# Designing a nanobody against a PVC group phosphoesterase

The target is a phosphoesterase from the PVC group of bacteria, possibly one domain of it, and the binder is a 113-residue nanobody. All structures and binding outcomes here are computed, and none has been measured.

Target sequence: MASSGAALWRDGSPGTSQNRFSDFPDFGIARARRRGESGPMKVGILSDTHNHLRETRKALDALVQNGAQHLVHCGDVGEDVVDLISATCLEHGIEAHIAIGNCDRRPGEEAGFSPQPPKIVRAHAPAFVLAGKTCLAMHGDRPHPLGQALASGTFDYVFTGHTHAPADEHVGSTRLLNPGSAARSRLGPPSVALLDLATDEVAWLLL

Starting design: QVQLQESGGGLVQAGGSLRLSCAASGNTYNLVVMGWYRQAPGKEREFVAAITVNGRARYADSVKGRFTISRDNAKNTVYLQMNSLKPEDTAVYYCASVGQGYWGQGTQVTVSS

Here is the predicted structure of the unmutated complex.
Amino acid sequence: MASSGAALWRDGSPGTSQNRFSDFPDFGIARARRRGESGPMKVGILSDTHNHLRETRKALDALVQNGAQHLVHCGDVGEDVVDLISATCLEHGIEAHIAIGNCDRRPGEEAGFSPQPPKIVRAHAPAFVLAGKTCLAMHGDRPHPLGQALASGTFDYVFTGHTHAPADEHVGSTRLLNPGSAARSRLGPPSVALLDLATDEVAWLLL
Amino acid sequence: QVQLQESGGGLVQAGGSLRLSCAASGNTYNLVVMGWYRQAPGKEREFVAAITVNGRARYADSVKGRFTISRDNAKNTVYLQMNSLKPEDTAVYYCASVGQGYWGQGTQVTVSS
Repeated sequence: MASSGAALWRDGSPGTSQNRFSDFPDFGIARARRRGESGPMKVGILSDTHNHLRETRKALDALVQNGAQHLVHCGDVGEDVVDLISATCLEHGIEAHIAIGNCDRRPGEEAGFSPQPPKIVRAHAPAFVLAGKTCLAMHGDRPHPLGQALASGTFDYVFTGHTHAPADEHVGSTRLLNPGSAARSRLGPPSVALLDLATDEVAWLLL
Repeated sequence: QVQLQESGGGLVQAGGSLRLSCAASGNTYNLVVMGWYRQAPGKEREFVAAITVNGRARYADSVKGRFTISRDNAKNTVYLQMNSLKPEDTAVYYCASVGQGYWGQGTQVTVSS
């Protein structure tokens, strides 16, 4: 079906899986403006894949086909799925942040010494800036860090998982999103979310 | 692994000033939002101020206009300038990576009348 209605970039090019630019071509000096200042960003959000490769490949394909330019995984990923996400990111020229969930390998055992696969930032609660928006991903199984983040009012988005159920809430100035489980949904079919940071629209993709 | 170390606390008279520092070390790549929290005896820990890596700051209402948070990303250090201190500002002040679970050990600030 249709590729997503992905927002046209300011140069008019349709989005592709490789639609990341460091800068525009330089005819000299004057044309490098605006790339990092205003570009739209679609973020694919998934969670709780629990090492289910076939279901996760289906989810990643849906996100990429609908224009995801960055991936966020909210934990309980599974080690083979980490490699799948890395491979998907390499193929399409995108990057991913992966939160560590309660069913994942405990961080203290290998956290400081395990190499990250290409294109992946994996941490207990990675924080990052995308399109000027301050983002935090966490699994959500620990209520105190989530409460701390929400009370601060400094994150535009907090992405969570754990419940295997989609959710979309506003807590003060922060939007709290749970994409549901891409493999093991608790309430209805498996799901992922596609967030357009330029419009704040969320598209829920049922799998 | 991130370690956070506060310094700059102490005893000061009401109306005075103190500057707290928080040095971060270890794997500091993802310290996007850093903040200060405080806990007075017998009370729950409360939010004071936070700052993003791009310099956007927020403050609790009780400290707006008196406290200023800042950060030096090259030094991985966050500061809290506290002016016009009041006895009710007396607390242990904690540096934190907001939402990420890293906390300093705390530094005591005591404001006498």

Numbering is sequential along each chain and follows no antibody scheme. In the starting model, the binder's CDR1 lays Tyr29 on target Val121, Val32 on Ala127 and Phe128, and Val33 on Thr154 and Phe155. From CDR2, Arg56 and Arg58 reach the target's 153–156 loop. Framework Tyr37, Phe47 and Trp103 meet a target helix bearing Gln148 and Ser152. In CDR3, Val98 and Gly99 also contact Gln148, while Gln100 reaches target Ala125.

Every mutation is in the binder. Each candidate is built on and compared with the running best, initially the starting design.

1. R56S comes out far behind in the prediction. Arg56 forms a salt bridge with target Asp156 and hydrogen bonds to Thr134 and the Thr154 backbone. With serine, the model finds no reliable placement for the binder, probably because a short, neutral side chain cannot replace those links.

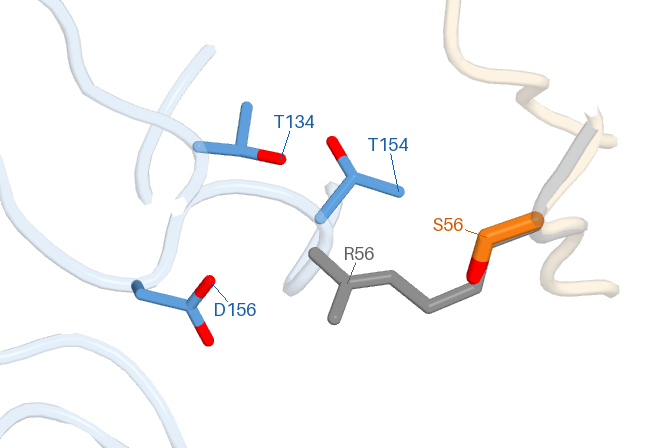
R56S on the earlier pose near Thr134, Thr154 and Asp156, with old side chains gray, new ones orange and target residues blue. Here and below, any dashes link polar atoms that lie close in one sampled model; some don't hold up in repeat predictions, and the text doesn't count them.

2. Y29E/V53I is predicted to be helpful and becomes the running best. Glu29 gives up the tyrosine's packing on target Val121, while Ile53, like the valine, only grazes target Val129. Binder Thr52 gains packing on target Thr154. That contact may contribute, but neither mutation can be credited alone.

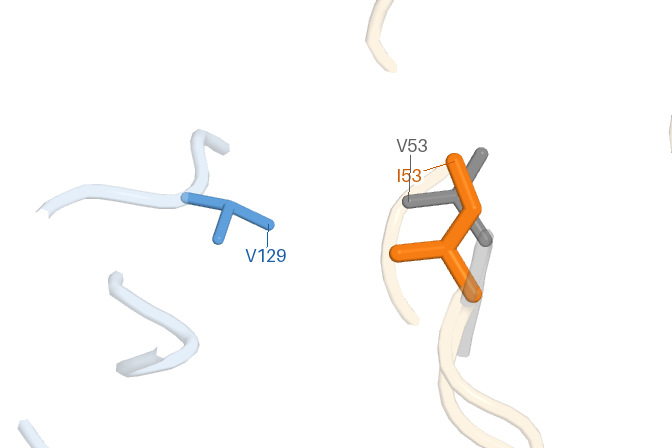
V53I beside target Val129.

3. With N30R/S97T, the modelled interaction gets much weaker. Asn30 lightly touches target Val121 and Ala127, and Ser97 brushes target Gln148, but the candidate has no dependable pose. Both replacements add bulk, so crowding at either site is possible.

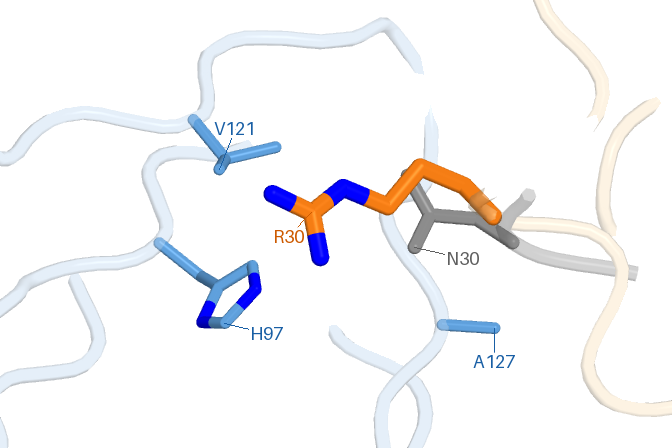
N30R near target His97, Val121 and Ala127.

4. N54P/R58K is inferior by the score, and the binder shifts position. Pro54 loses a faint contact with target Gly132. Lys58 still packs on target Gly153 and Thr154 but lacks the arginine's hydrogen bond to the Gly153 backbone. Either that loss or proline's constraint on the loop could be responsible.

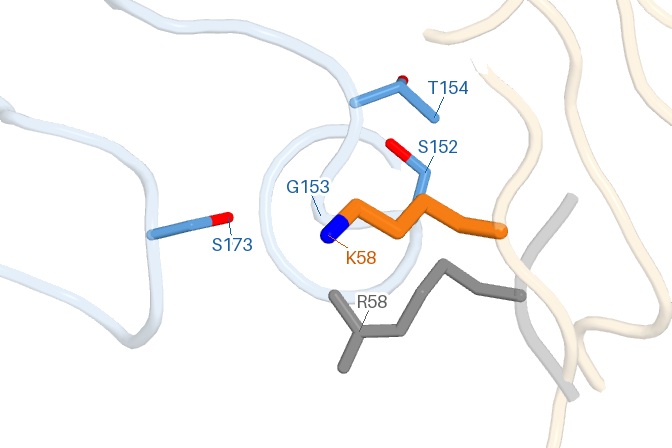
R58K with target Ser152, Gly153 and Thr154.

5. A50R/R56S is predicted to be very harmful. Ala50 sits at the fringe of target Ser152 and Thr154, and Arg56 supplies the salt bridge to Asp156. No convincing complex emerges. R56S does this by itself, so we learn only that arginine at 50 does not rescue it.

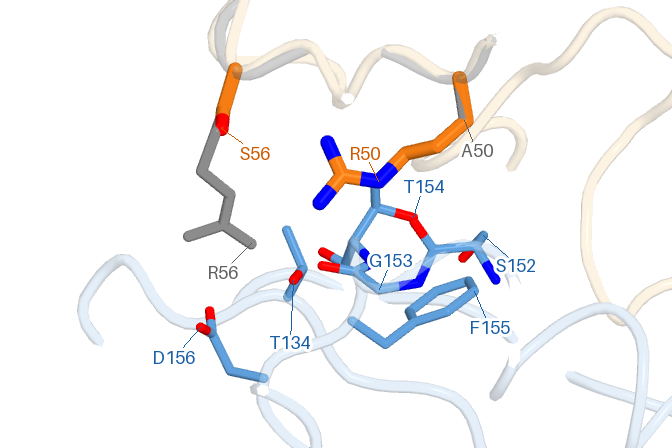
A50R/R56S on the earlier pose, near target Thr134, Ser152, Thr154 and Asp156.

6. V33I falls far behind in the prediction. Val33 packs on target Thr154 and Phe155, whereas isoleucine leaves the binder without a settled pose. The mutation preserves hydrophobicity and branching and adds just one carbon, which suggests a snug fit with little spare room.

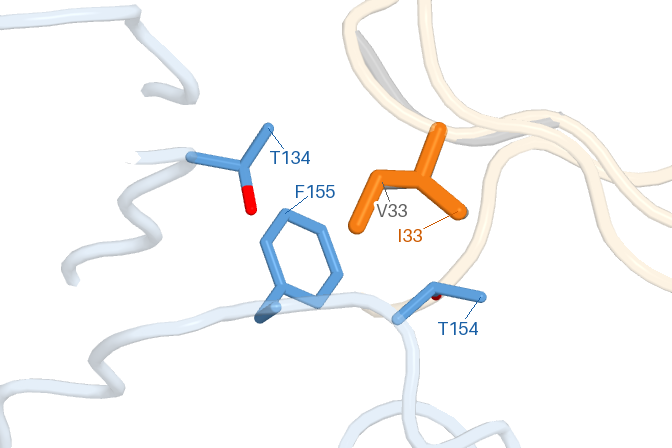
V33I on the earlier pose, against target Thr154 and Phe155.

7. N54G is predicted to be harmless, scoring about level, and is not kept. The light touch on target Gly132 disappears. Binder Tyr37 gains a hydrogen bond to the target's Gln148 backbone, while binder Val32, Thr52 and Arg56 lose contacts with Thr134. These changes may offset one another, and the asparagine itself seems to offer little.

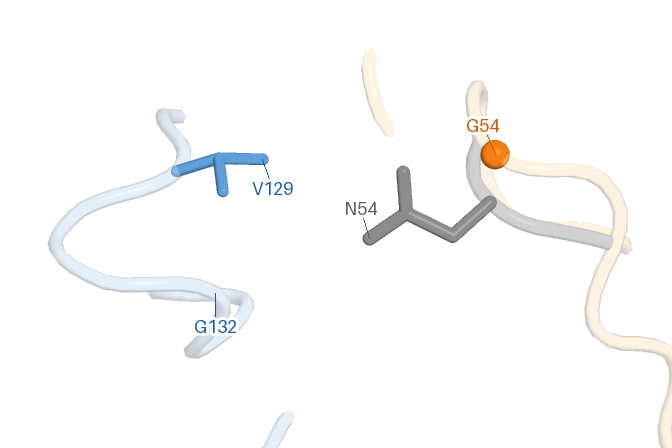
N54G near target Val129 and Gly132.

8. Q100R is far inferior by the score. Gln100 hydrogen bonds to the backbone of target Ala125 and packs on Leu136. With arginine, the binder's placement becomes uncertain. Arginine can also donate hydrogen bonds, but its length and charge may be hard to accommodate beside these nonpolar residues.

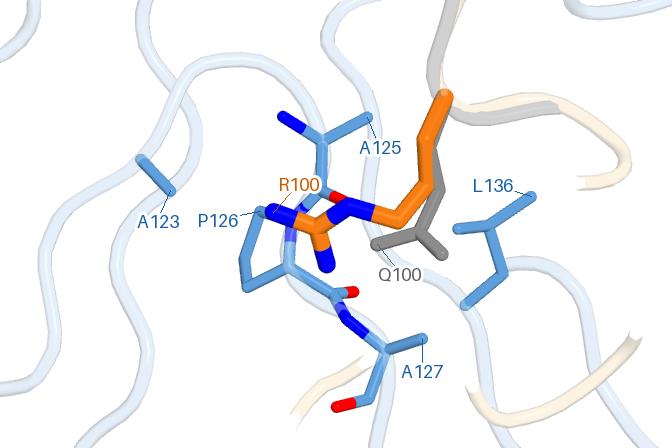
Q100R on the earlier pose, near target Ala125, Ala127 and Leu136.

9. R56K weakens the modelled interaction. Arginine's links to target Thr134, Thr154 and Asp156 vanish, and lysine finds no lasting partner. The pose moves, and binder Thr52 leaves Thr154. Positive charge alone appears insufficient: arginine's broad guanidinium group can bridge several acceptors in a way that lysine's amine may not.

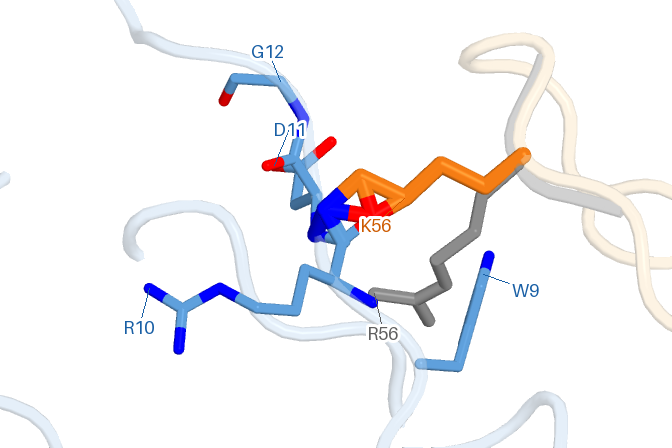
R56K with the old binder laid onto the new pose, near target Trp9, Arg10, Asp11 and Gly12.

10. G101D comes out ahead in the prediction and is carried forward. Neither glycine nor aspartate holds a consistent target contact here, although the binder shifts. Replacing glycine may restrain CDR3, but the contacts do not explain the gain.

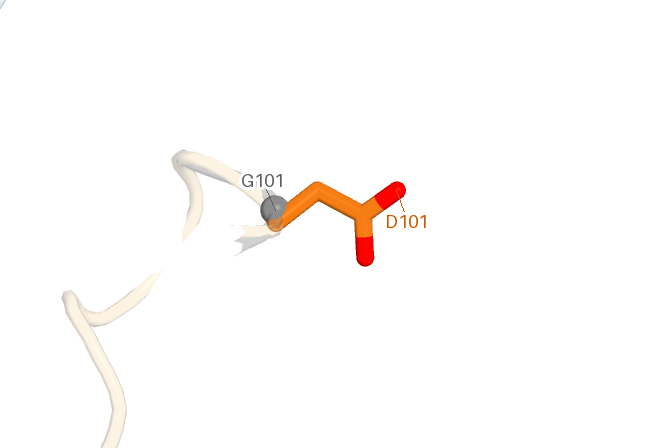
G101D, with no target residue close enough to be drawn.

11. V98Y makes the modelled interaction much weaker. Val98 nestles against target Gln148 and Phe155, and with tyrosine there is no trustworthy pose. The large ring probably cannot fit where the target's helix and loop come together.

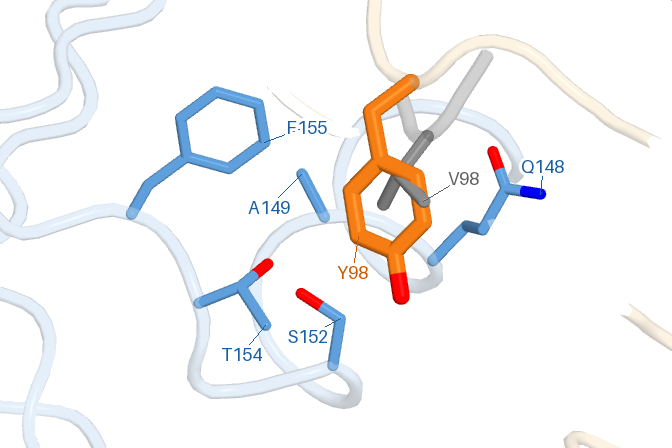
V98Y on the earlier pose, near target Gln148, Ser152 and Phe155.

12. V33L is predicted to be strongly harmful. Valine's packing on target Thr154 and Phe155 again gives way to an unresolved placement. Leucine and isoleucine branch differently yet fare alike, pointing to their added size as the likely problem.

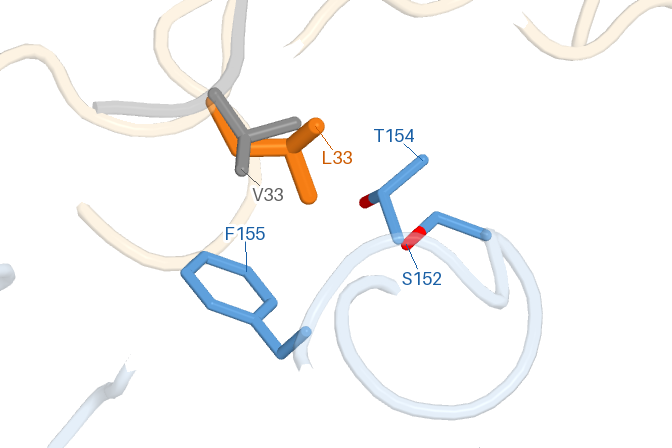
V33L on the earlier pose, near target Ser152, Thr154 and Phe155.

13. N30Y/V33G scores as far inferior. Asn30 skims target Ala123 and Ala127, whereas Tyr30 packs on Val121. Gly33 keeps only slight contact with target Thr154 and Phe155. Binder Val32 gains packing on Phe155, and Arg58 loses it on Thr154. Removing valine plausibly leaves a gap, though the tyrosine may share the blame.

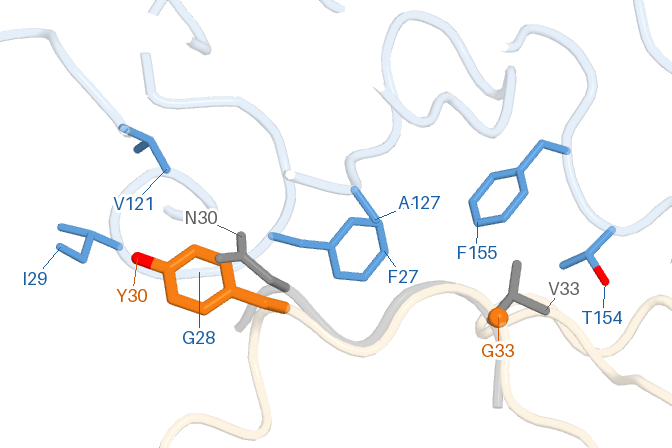
N30Y/V33G with target Val121, Ala127, Thr154 and Phe155.

14. T52S/I53T lands well behind in the prediction. Thr52 packs on target Thr134 and Thr154, but serine merely brushes Thr134. Thr53 stays marginal at target Val129. Binder Ala50 picks up Thr154 while Val32 loses Thr134. Both mutations remove nonpolar surface, a plausible cost that cannot be assigned to either one.

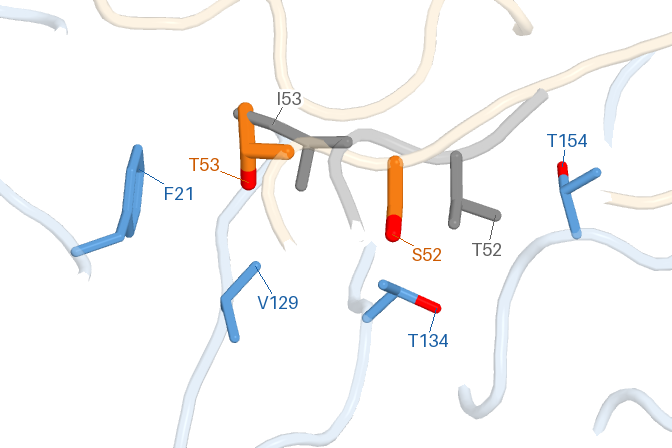
T52S/I53T near target Val129, Thr134 and Thr154.

15. N54L is superior by the score and becomes the running best. Asn54 only grazes target Val129, Gly132 and Thr134, whereas leucine packs on Val129 and Gly132. A hydrophobic side chain seems to make use of a patch that asparagine and glycine leave largely uncovered.

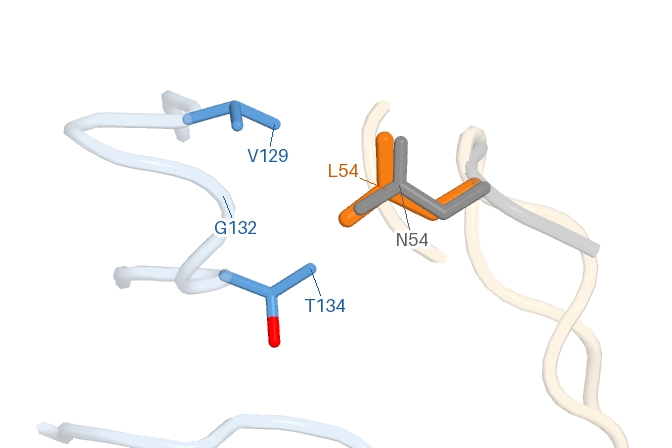
N54L beside target Val129, Gly132 and Thr134.

16. V33H/D101I leaves the modelled interaction far weaker. In the running best, Val33 packs on target Thr154 and Phe155, and Asp101 now forms a salt bridge with target Arg142. The candidate has no credible pose. Histidine may crowd position 33 and isoleucine cannot pair with arginine, but their effects cannot be separated.

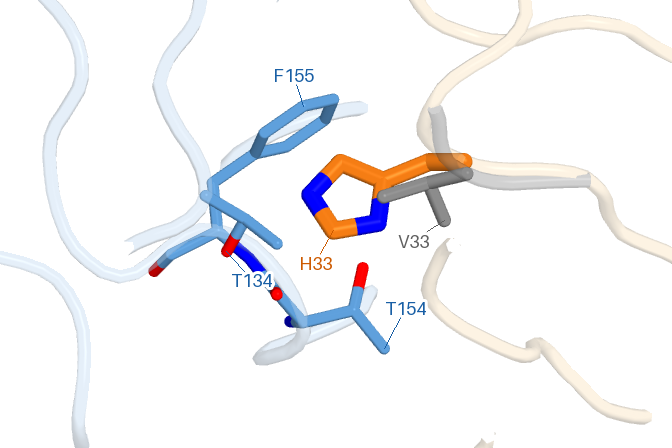
V33H on the earlier pose, near target Thr134, Thr154 and Phe155.

The overall best is candidate 15, carrying Y29E/V53I/N54L/G101D. It comes out far ahead of the starting design in the prediction, with a confidently modelled interface.

Final design: QVQLQESGGGLVQAGGSLRLSCAASGNTENLVVMGWYRQAPGKEREFVAAITILGRARYADSVKGRFTISRDNAKNTVYLQMNSLKPEDTAVYYCASVGQDYWGQGTQVTVSS

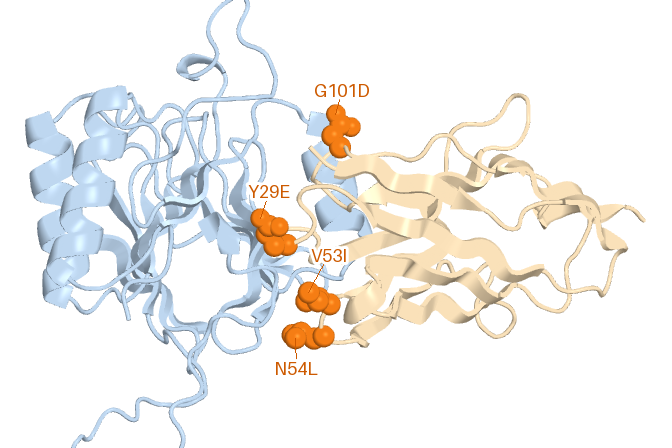
The final complex, with the target pale blue, the binder pale orange and side chains that differ from the start as orange spheres.

## What this target wants from a binder

The predictions favor compact side chains around target Thr154 and Phe155. Binder positions 33 and 98 do best with valine among the residues tried. Thr52, spanning target Thr134 and Thr154, and Arg58, resting on Gly153 and Thr154, also look worth keeping, though each is changed only alongside another mutation.

They favor specific polar partners too: binder Arg56 for target Asp156, Gln100 for the Ala125 backbone, and Asp101, which ends up paired with Arg142. At binder position 54, leucine suits target Val129 and Gly132.

The final model also uses binder Tyr37 and Gly99 at target Gln148, Phe47 at Ser152, and Asn30 and Val32 at the Ala127 strand. None of these is tested alone.

The predictions argue against enlarging binder positions 33 or 98, putting arginine at 100, and replacing Arg56, even with lysine.